# A nanobody against the strands and loops of Veg

The site on the Veg protein posed a mixed chemical problem. Its strands and loops displayed nonpolar side chains among charged groups and exposed backbone, so a binder had to cover greasy surface while compensating for any water it stripped from polar atoms.

Target sequence: MVDKLHLQQLKKDIEALKGEKVLIRANKGRKKMIEVEGILENTYSNIFVVKFPIDRECKQYRCVTYTYSDLITNTVEIILCKTNTKVSVM

Starting nanobody (VHH): QWQLVESGGGLVQAGGSLRLSCTASGFTLSNHNMGWYRQTAGNEREWVAFILKDGGTDYADSVKGRFTISRDNAKNTVYLQMNSLKPEDTAVYYCAAEGYFPEDTSWGQGTPVTVSS

Here is the predicted structure of the unmutated complex.
């Protein structure tokens, strides 16, 4: 069960990363963990948006939305690239 | 196998309203966060609205207060109610079932919306 105070702190931590290069890690099923680098584009009340390059020249991007609950449950992990630091709920 | 089919687009005068529908087949909508995007010629797809599995919603600033996303899980359908439409809302609107990465997102074919002044 997600604590409102933990959620508020997580939102604050993620909001501080707007514009930063991040690594998104998620399980694609069958114990396959995938990591892809993107840019944290925007944050909102329930979600944050990361854009990922879809070509080698990084000229075209696609946005993917994530929930803060995805981070709390460790379904998705977000790592700040410049410090190699995982954003933690604790 | 997964399909999303949008409908409800069309031509409408500024100030008018349209309701877009997106019906899923081959998977259960309630297991996914769902979104609406829009695209104009020569530009990247722009996120418009998002509805979480638990029902929470978020909107792009340009549509907040005018658009409402909703979901009917029994009909396996997500909706976008668009009110107070402006010419700048003219775009092809796409429904998406979000994956964790761009290649995992399922897209509809899009439904065009034209708002005349």
């Amino acid at each position: 069960m997600v604590d409102k105070l933990h959620l508020q702190q997580l939102k604050k931590d993620i909001e501080a990363l707007k514009g930063e290069k991040v690594l998104i890690r998620a399980n694609k099923g069958r114990k396959k963990m995938i990591e892809v680098e993107g840019i944290l584009e925007n944050t909102y009340s329930n979600i944050f948006v990361v854009k990922f390059p879809i070509d080698r020249e990084c000229k075209q991007y696609r946005c993917v939305t994530y929930t803060y609950s995805d981070l709390i449950t460790n379904t998705v992990e977000i790592i700040l690239c410049k410090t190699n630091t995982k954003v933690s709920v604790m | 196998q997964w399909q999303l089919v949008e409908s409800g687009g069309g031509l409408v005068q500024a100030g008018g309203s349209l309701r877009l529908s997106c019906t899923a087949s081959g998977f259960t909508l309630s297991n996914h966060n769902m979104g609406w995007y829009r695209q104009t010629a020569g530009n990247e797809r722009e996120w418009v609205a998002f509805i979480l599995k638990d029902g929470g919603t978020d909107y792009a600033d340009s549509v907040k207060g005018r658009f409402t996303i909703s979901r009917d899980n029994a009909k396996n359908t997500v909706y976008l109610q668009m009110n107070s439409l402006k010419p700048e809302d003219t775009a092809v609107y796409y429904c998406a079932a979000e994956g964790y990465f761009p290649e995992d997102t399922s897209w509809g074919q899009g439904t065009p919306v034209t708002v005349s002044s």

Every structure and outcome described here was computed, and none rests on a binding measurement. Residues are numbered sequentially along each chain, without an antibody numbering scheme. A script chose the substitutions, and each variant was built on and compared with the best design so far, called the template.

## CDR3 at the target's K28

D104W replaced a CDR3 aspartate that formed a salt bridge with target K28. The variant was inferior by the score, and the starting design remained the template. No reliable bound arrangement emerged, so the tryptophan's contacts could not be read. Loss of the charge pair was a plausible cause, as was the added bulk.

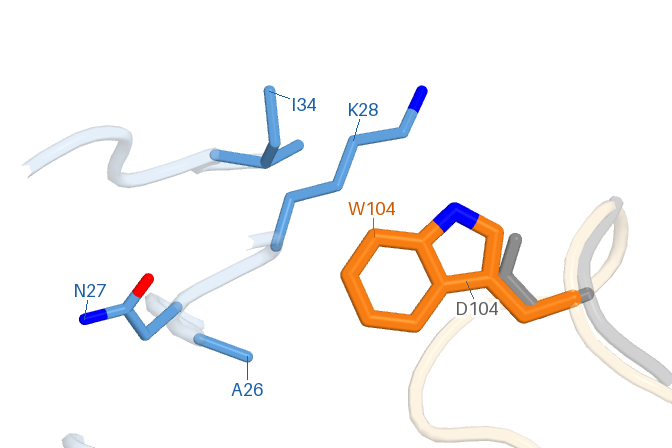
D104W near target A26, N27, K28 and I34, with the old side chain gray, the new one orange and target residues blue. In every panel, a dashed line is a polar contact in that particular model; the discussion ignores those that don't recur across predictions.

## CDR2 beside the target's N46

T57V changed a CDR2 threonine whose backbone hydrogen-bonded to target N46. Predicted affinity was essentially unchanged, and the substitution was not kept. Valine made the same bond, and binder E98 gained a hydrogen bond to target T65. A main-chain interaction probably had little need of the threonine hydroxyl.

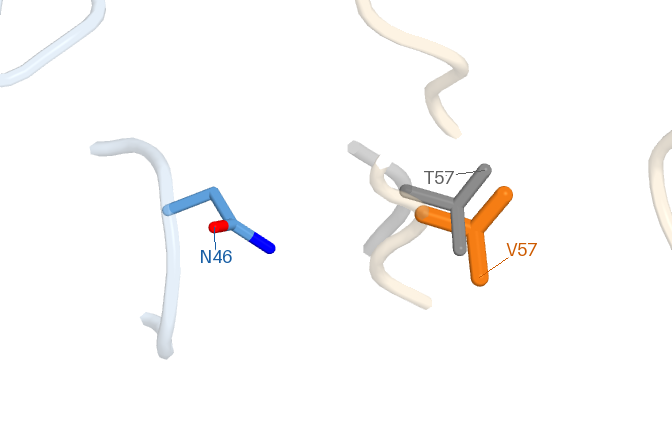
T57V beside target N46.

L52N put a polar amide in place of a CDR2 leucine that lay against target N46 and T67. The result was a predicted gain, and this variant became the template. N52 had no persistent contact with Veg, but new packing appeared between binder E44 and target Y61, binder W47 and target T65, and binder F50 and target T67. Removing the leucine may have let the surrounding surface settle closer.

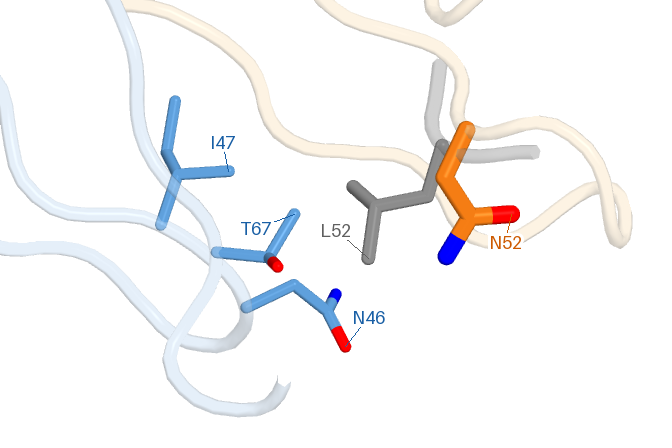
L52N with target N46, I47 and T67.

## CDR3 across the strands

Y100F removed the hydroxyl from a CDR3 tyrosine that touched target A26, Y66, T75 and V76 and made a backbone hydrogen bond to Y66. The variant scored about level with the template and was not adopted. Phenylalanine retained the bond and all the packing except that with Y66, suggesting that the hydroxyl contributed little.

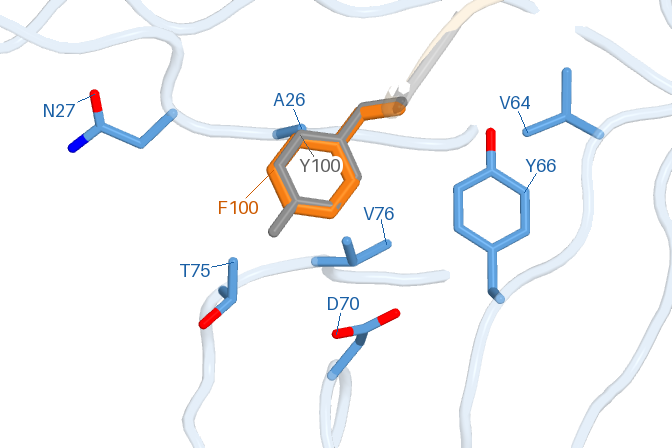
Y100F among target A26, N27, V64, Y66, D70, T75 and V76.

P102S altered the CDR3 proline resting on target F52, R62 and V64. Predicted affinity fell, so proline stayed. The complex could not be modelled with confidence. Serine offers less nonpolar surface and allows more backbone movement, and either difference could have unsettled the loop.

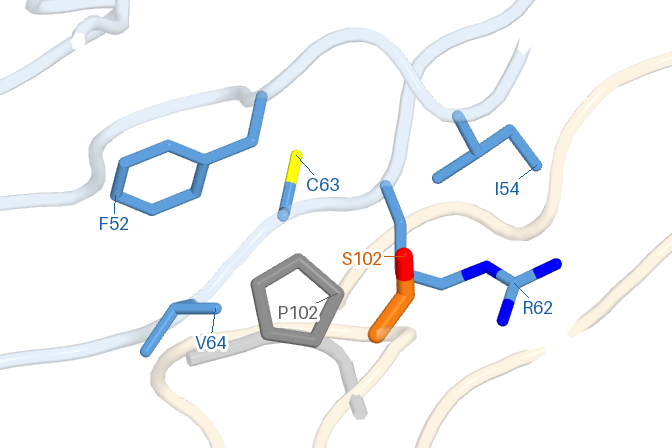
P102S laid onto the earlier design's pose, with target F52, I54, R62, C63 and V64.

F101L/E103W changed two CDR3 residues: F101 contacted target I24, A26, I34 and V36, while E103 formed a salt bridge with target K28. The pair was predicted to bind more weakly and was dropped. L101 reached only A26 and I34, and W103 lay on I34 and V36. Among other shifts, binder P102 gained a backbone hydrogen bond to target R62, while binder D104 lost its own bridge to K28. Reduced nonpolar coverage and lost charge pairing were both possible causes.

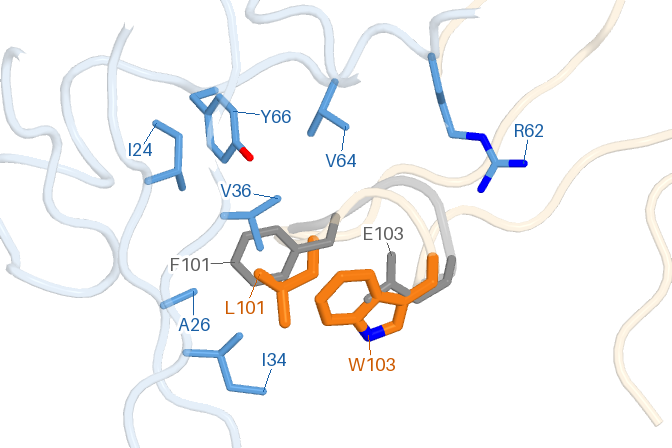
F101L/E103W with target I24, A26, I34, V36, R62, V64 and Y66.

## CDR2 at the target's Y44 to I47

D58L replaced a CDR2 aspartate that fitted against target Y44, S45, N46 and I47, hydrogen-bonding to the backbone of the last three and to the N46 side chain. A large predicted loss followed, and the template stood. No dependable pose was found. Leucine is similar in size but has no side-chain acceptors, which pointed to the hydrogen bonds as the missing ingredient.

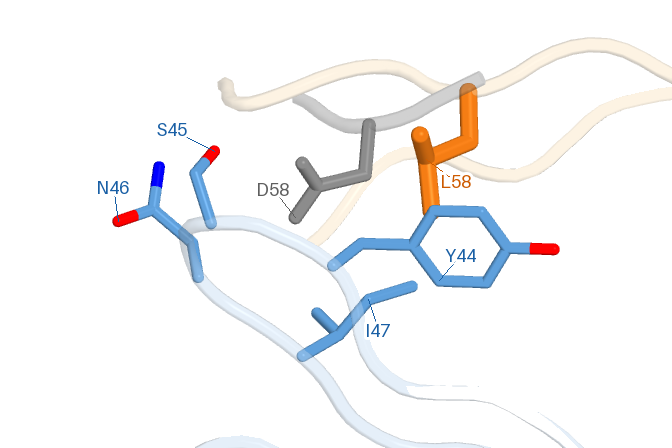
D58L beside target Y44, S45, N46 and I47.

## CDR3 around the target's A26 and I34

F101L alone changed the ring that covered target I24, A26, I34 and V36. The variant was inferior by the score and was set aside. Leucine held only A26 and I34; binder Y100 also lost its contact with A26, and binder W107 its contact with target R62. The smaller side chain apparently could not span the patch. This substitution therefore carried a cost even without E103W.

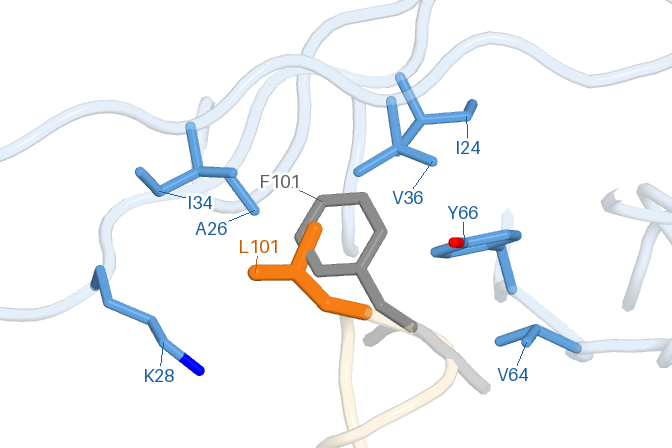
F101L among target I24, A26, K28, I34, V36, V64 and Y66.

Y100L exchanged the tyrosine lying against target A26, Y66, T75 and V76 for a smaller, aliphatic residue. Predicted affinity rose, and Y100L joined L52N in the template. Leucine kept the backbone hydrogen bond to Y66 but none of the ring's packing, and binder F50 lost contact with target T65. These contacts did not explain the gain, although they suggested that the ring was dispensable.

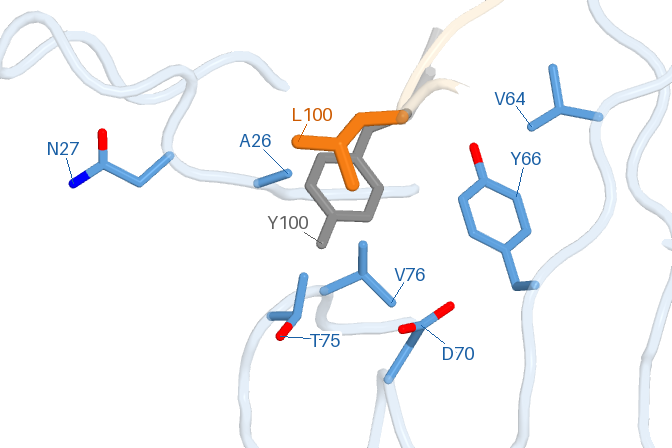
Y100L among target A26, N27, V64, Y66, D70, T75 and V76.

D104W was tried on this new template, again removing an aspartate paired with target K28. It gave a predicted loss, and D104 was retained. This time the tryptophan could be placed, against target K28 and I34. Binder L100 picked up target T75 and V76, but binder F101 lost target K28 and F52, and binder P102 lost target I54. The added packing seemed a poor exchange for the salt bridge and the neighbors' fit.

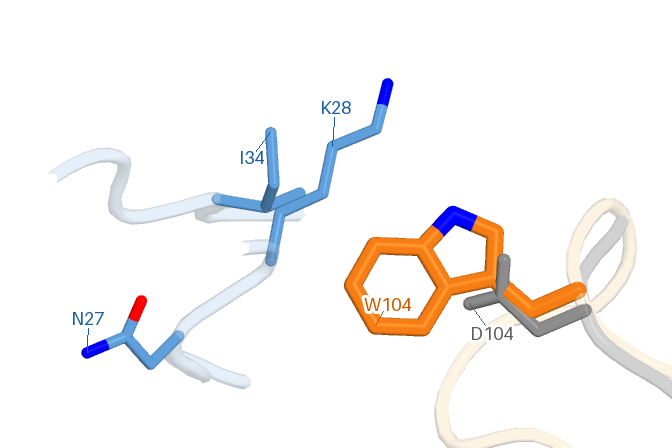
D104W with target N27, K28 and I34.

F101H changed a phenylalanine that, in this template, touched target I24, A26, K28, I34, V36 and F52. The variant was predicted to bind far more weakly and was discarded. Its position on Veg was too uncertain to assign contacts. Histidine is aromatic but smaller and more polar, and probably suited this largely hydrocarbon surface poorly. Together with F101L, it suggested a need for both size and nonpolar character.

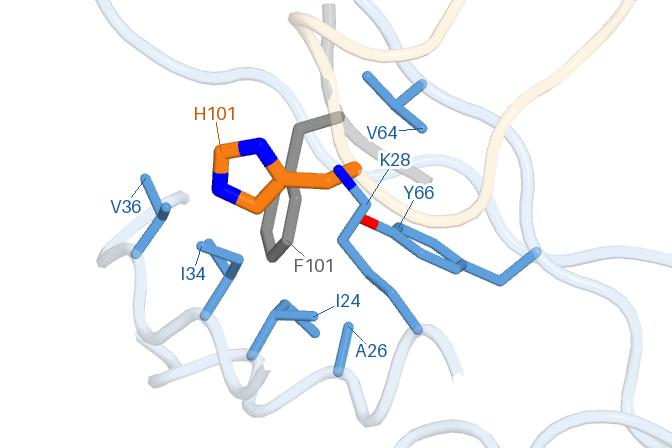
F101H among target I24, A26, K28, I34, V36, V64 and Y66.

## CDR1 and CDR2

N33D/D58Y combined a change at CDR1 N33, which only grazed target T67, with replacement of the aspartate hydrogen-bonded to target S45, N46 and I47. Predicted affinity fell sharply, and neither substitution was kept. No trustworthy complex was obtained. The earlier D58L result made position 58 the likelier cause, but this pair could not separate the two effects.

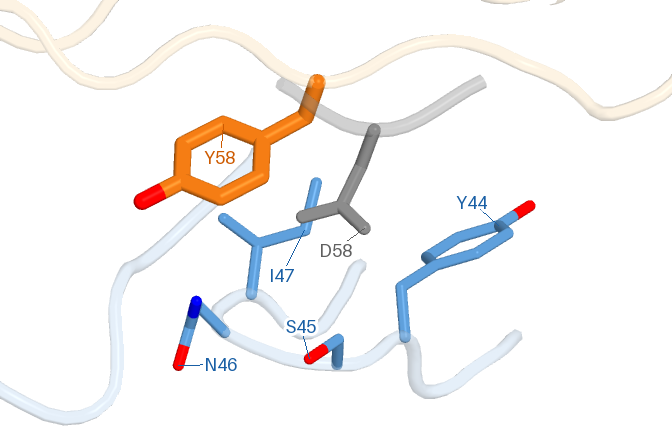
The D58Y substitution of N33D/D58Y, with target Y44, S45, N46 and I47.

T28S trimmed a methyl group from a CDR1 threonine that had no lasting contact with Veg. The score was about the same, and the template was left alone. Serine made no regular contact either, as might be expected of a conservative change away from the interface.

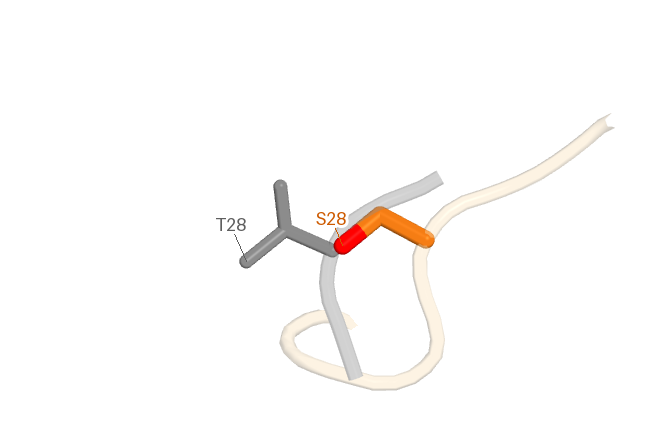
T28S, with no target residue near enough to be drawn.

## CDR3 positions 100 and 103

L100Y/E103A restored tyrosine in place of the leucine whose backbone bonded to target Y66, and removed the glutamate paired with target K28. The variant was inferior by the score and was not carried forward. Y100 kept the backbone bond and regained target A26, Y66, T75 and V76, whereas A103 made no stable contact. The missing salt bridge may have mattered, but undoing the favorable Y100L could also have accounted for the loss.

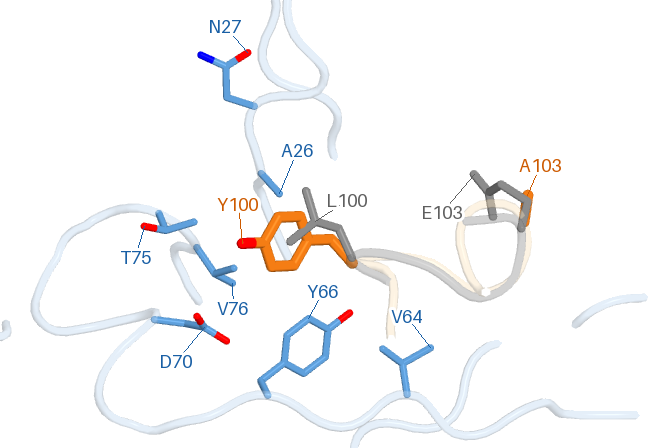
L100Y/E103A with target A26, N27, V64, Y66, D70, T75 and V76.

L100Y/E103W changed the same two residues, with their backbone bond to target Y66 and salt bridge to target K28, but placed a large ring at 103. The outcome was a predicted loss, leaving the template as it was. Y100 recovered its former contacts, W103 leaned on target V36, and binder F101 lost contact with K28. The tryptophan's packing evidently did not offset the other changes, though its own effect remained entangled with the reversion.

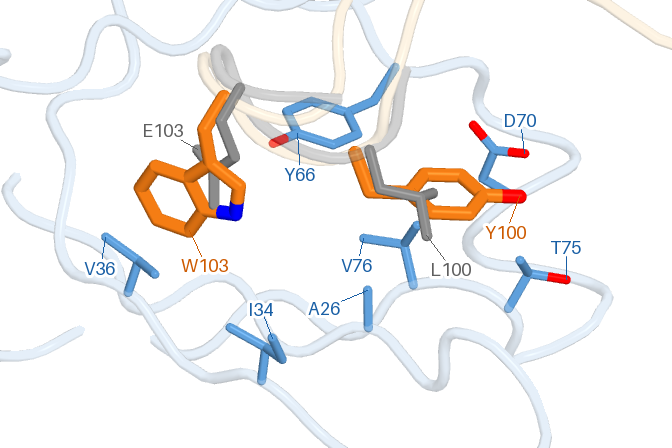
L100Y/E103W with target A26, I34, V36, Y66, D70, T75 and V76.

## CDR2 and CDR3 at the target's N46, T65 and K28

D58Y alone replaced the carboxylate bonded to target S45, N46 and I47. The variant was far inferior by the score, and aspartate stayed. Tyrosine still lay against target Y44, N46 and I47 but made none of the hydrogen bonds. Binder E44 also lost its hold on target Y61, and contacts around target T65 were rearranged. Packing apparently could not stand in for the polar network, and D58Y was sufficient for a large predicted loss without N33D.

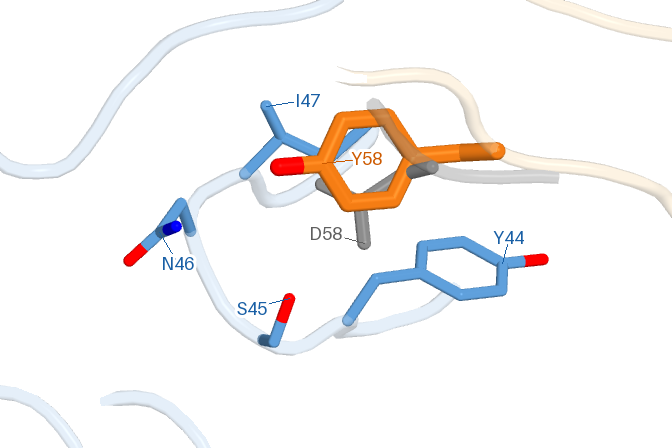
D58Y beside target Y44, S45, N46 and I47.

G56D/E98T changed a CDR2 glycine that skimmed target N46 and a CDR3 glutamate that hydrogen-bonded to target T65. The variant was predicted to bind more tightly, and both substitutions entered the template. D56 remained in marginal contact with N46, and T98 only brushed target V64 and T65. Binder R45 gained packing against target R62, and binder L100 against target A26. A small adjustment in fit may have helped, but neither substitution could be credited separately.

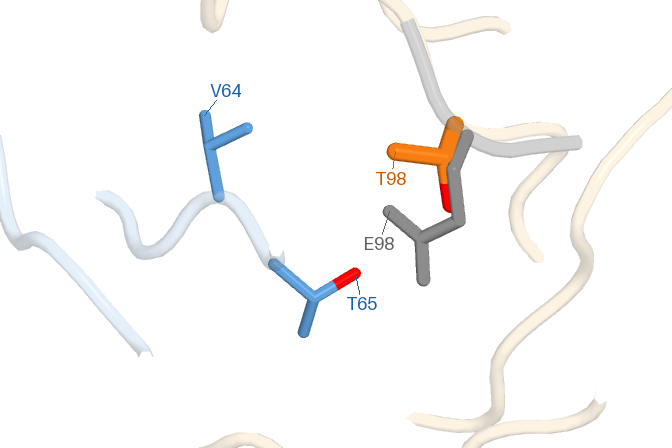
The E98T substitution of G56D/E98T, with target V64 and T65.

D58I/E103R replaced both the aspartate bonded to target S45, N46 and I47 and the glutamate paired with target K28. The predicted loss was large, and the template was kept. Modelling gave no convincing bound structure. Isoleucine could not supply the aspartate's hydrogen bonds, and arginine may have been repelled by K28, but their separate costs were unknown.

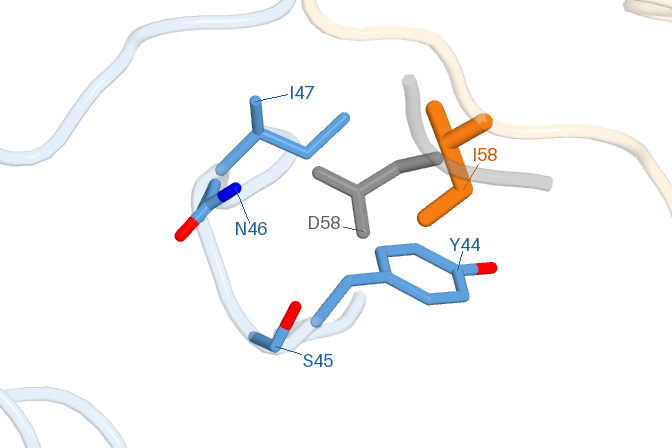
The D58I substitution of D58I/E103R, with target Y44, S45, N46 and I47.

## The whole interface

The best design overall carried L52N/G56D/E98T/Y100L. It was far superior to the starting nanobody by the score, although its interface was predicted with only moderate confidence.

Final sequence: QWQLVESGGGLVQAGGSLRLSCTASGFTLSNHNMGWYRQTAGNEREWVAFINKDGDTDYADSVKGRFTISRDNAKNTVYLQMNSLKPEDTAVYYCAATGLFPEDTSWGQGTPVTVSS

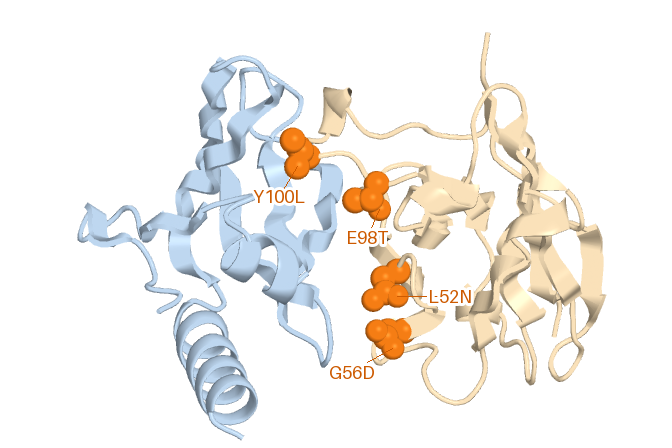
The final complex, with Veg pale blue, the nanobody pale orange and the side chains that differ from the start as orange spheres.

The predictions favored a small hydrogen-bond acceptor, aspartate, at binder position 58, facing the backbone of target S45 to I47. Every variant with leucine, isoleucine or tyrosine there suffered a large predicted loss. In CDR3 they favored a broad nonpolar ring, F101, on the patch around target I24, A26, I34 and V36, with P102 beside it. They also favored acidic residues near target K28, with firmer evidence for binder D104 than for E103, which was never changed alone.

Binder Y37, E44, R45, W47, F50 and W107 completed the modelled interface but were not varied. Binder positions 57 and 100 hydrogen-bonded through their backbones and tolerated other side chains. The predictions preferred leucine to tyrosine at 100, asparagine to leucine at 52, and D56 with T98 as a pair, so more direct contact was not always an advantage. They disfavored trading the carboxylates at 58 or 104 for hydrophobic bulk, making 101 smaller or more polar, and replacing the proline at 102 with serine.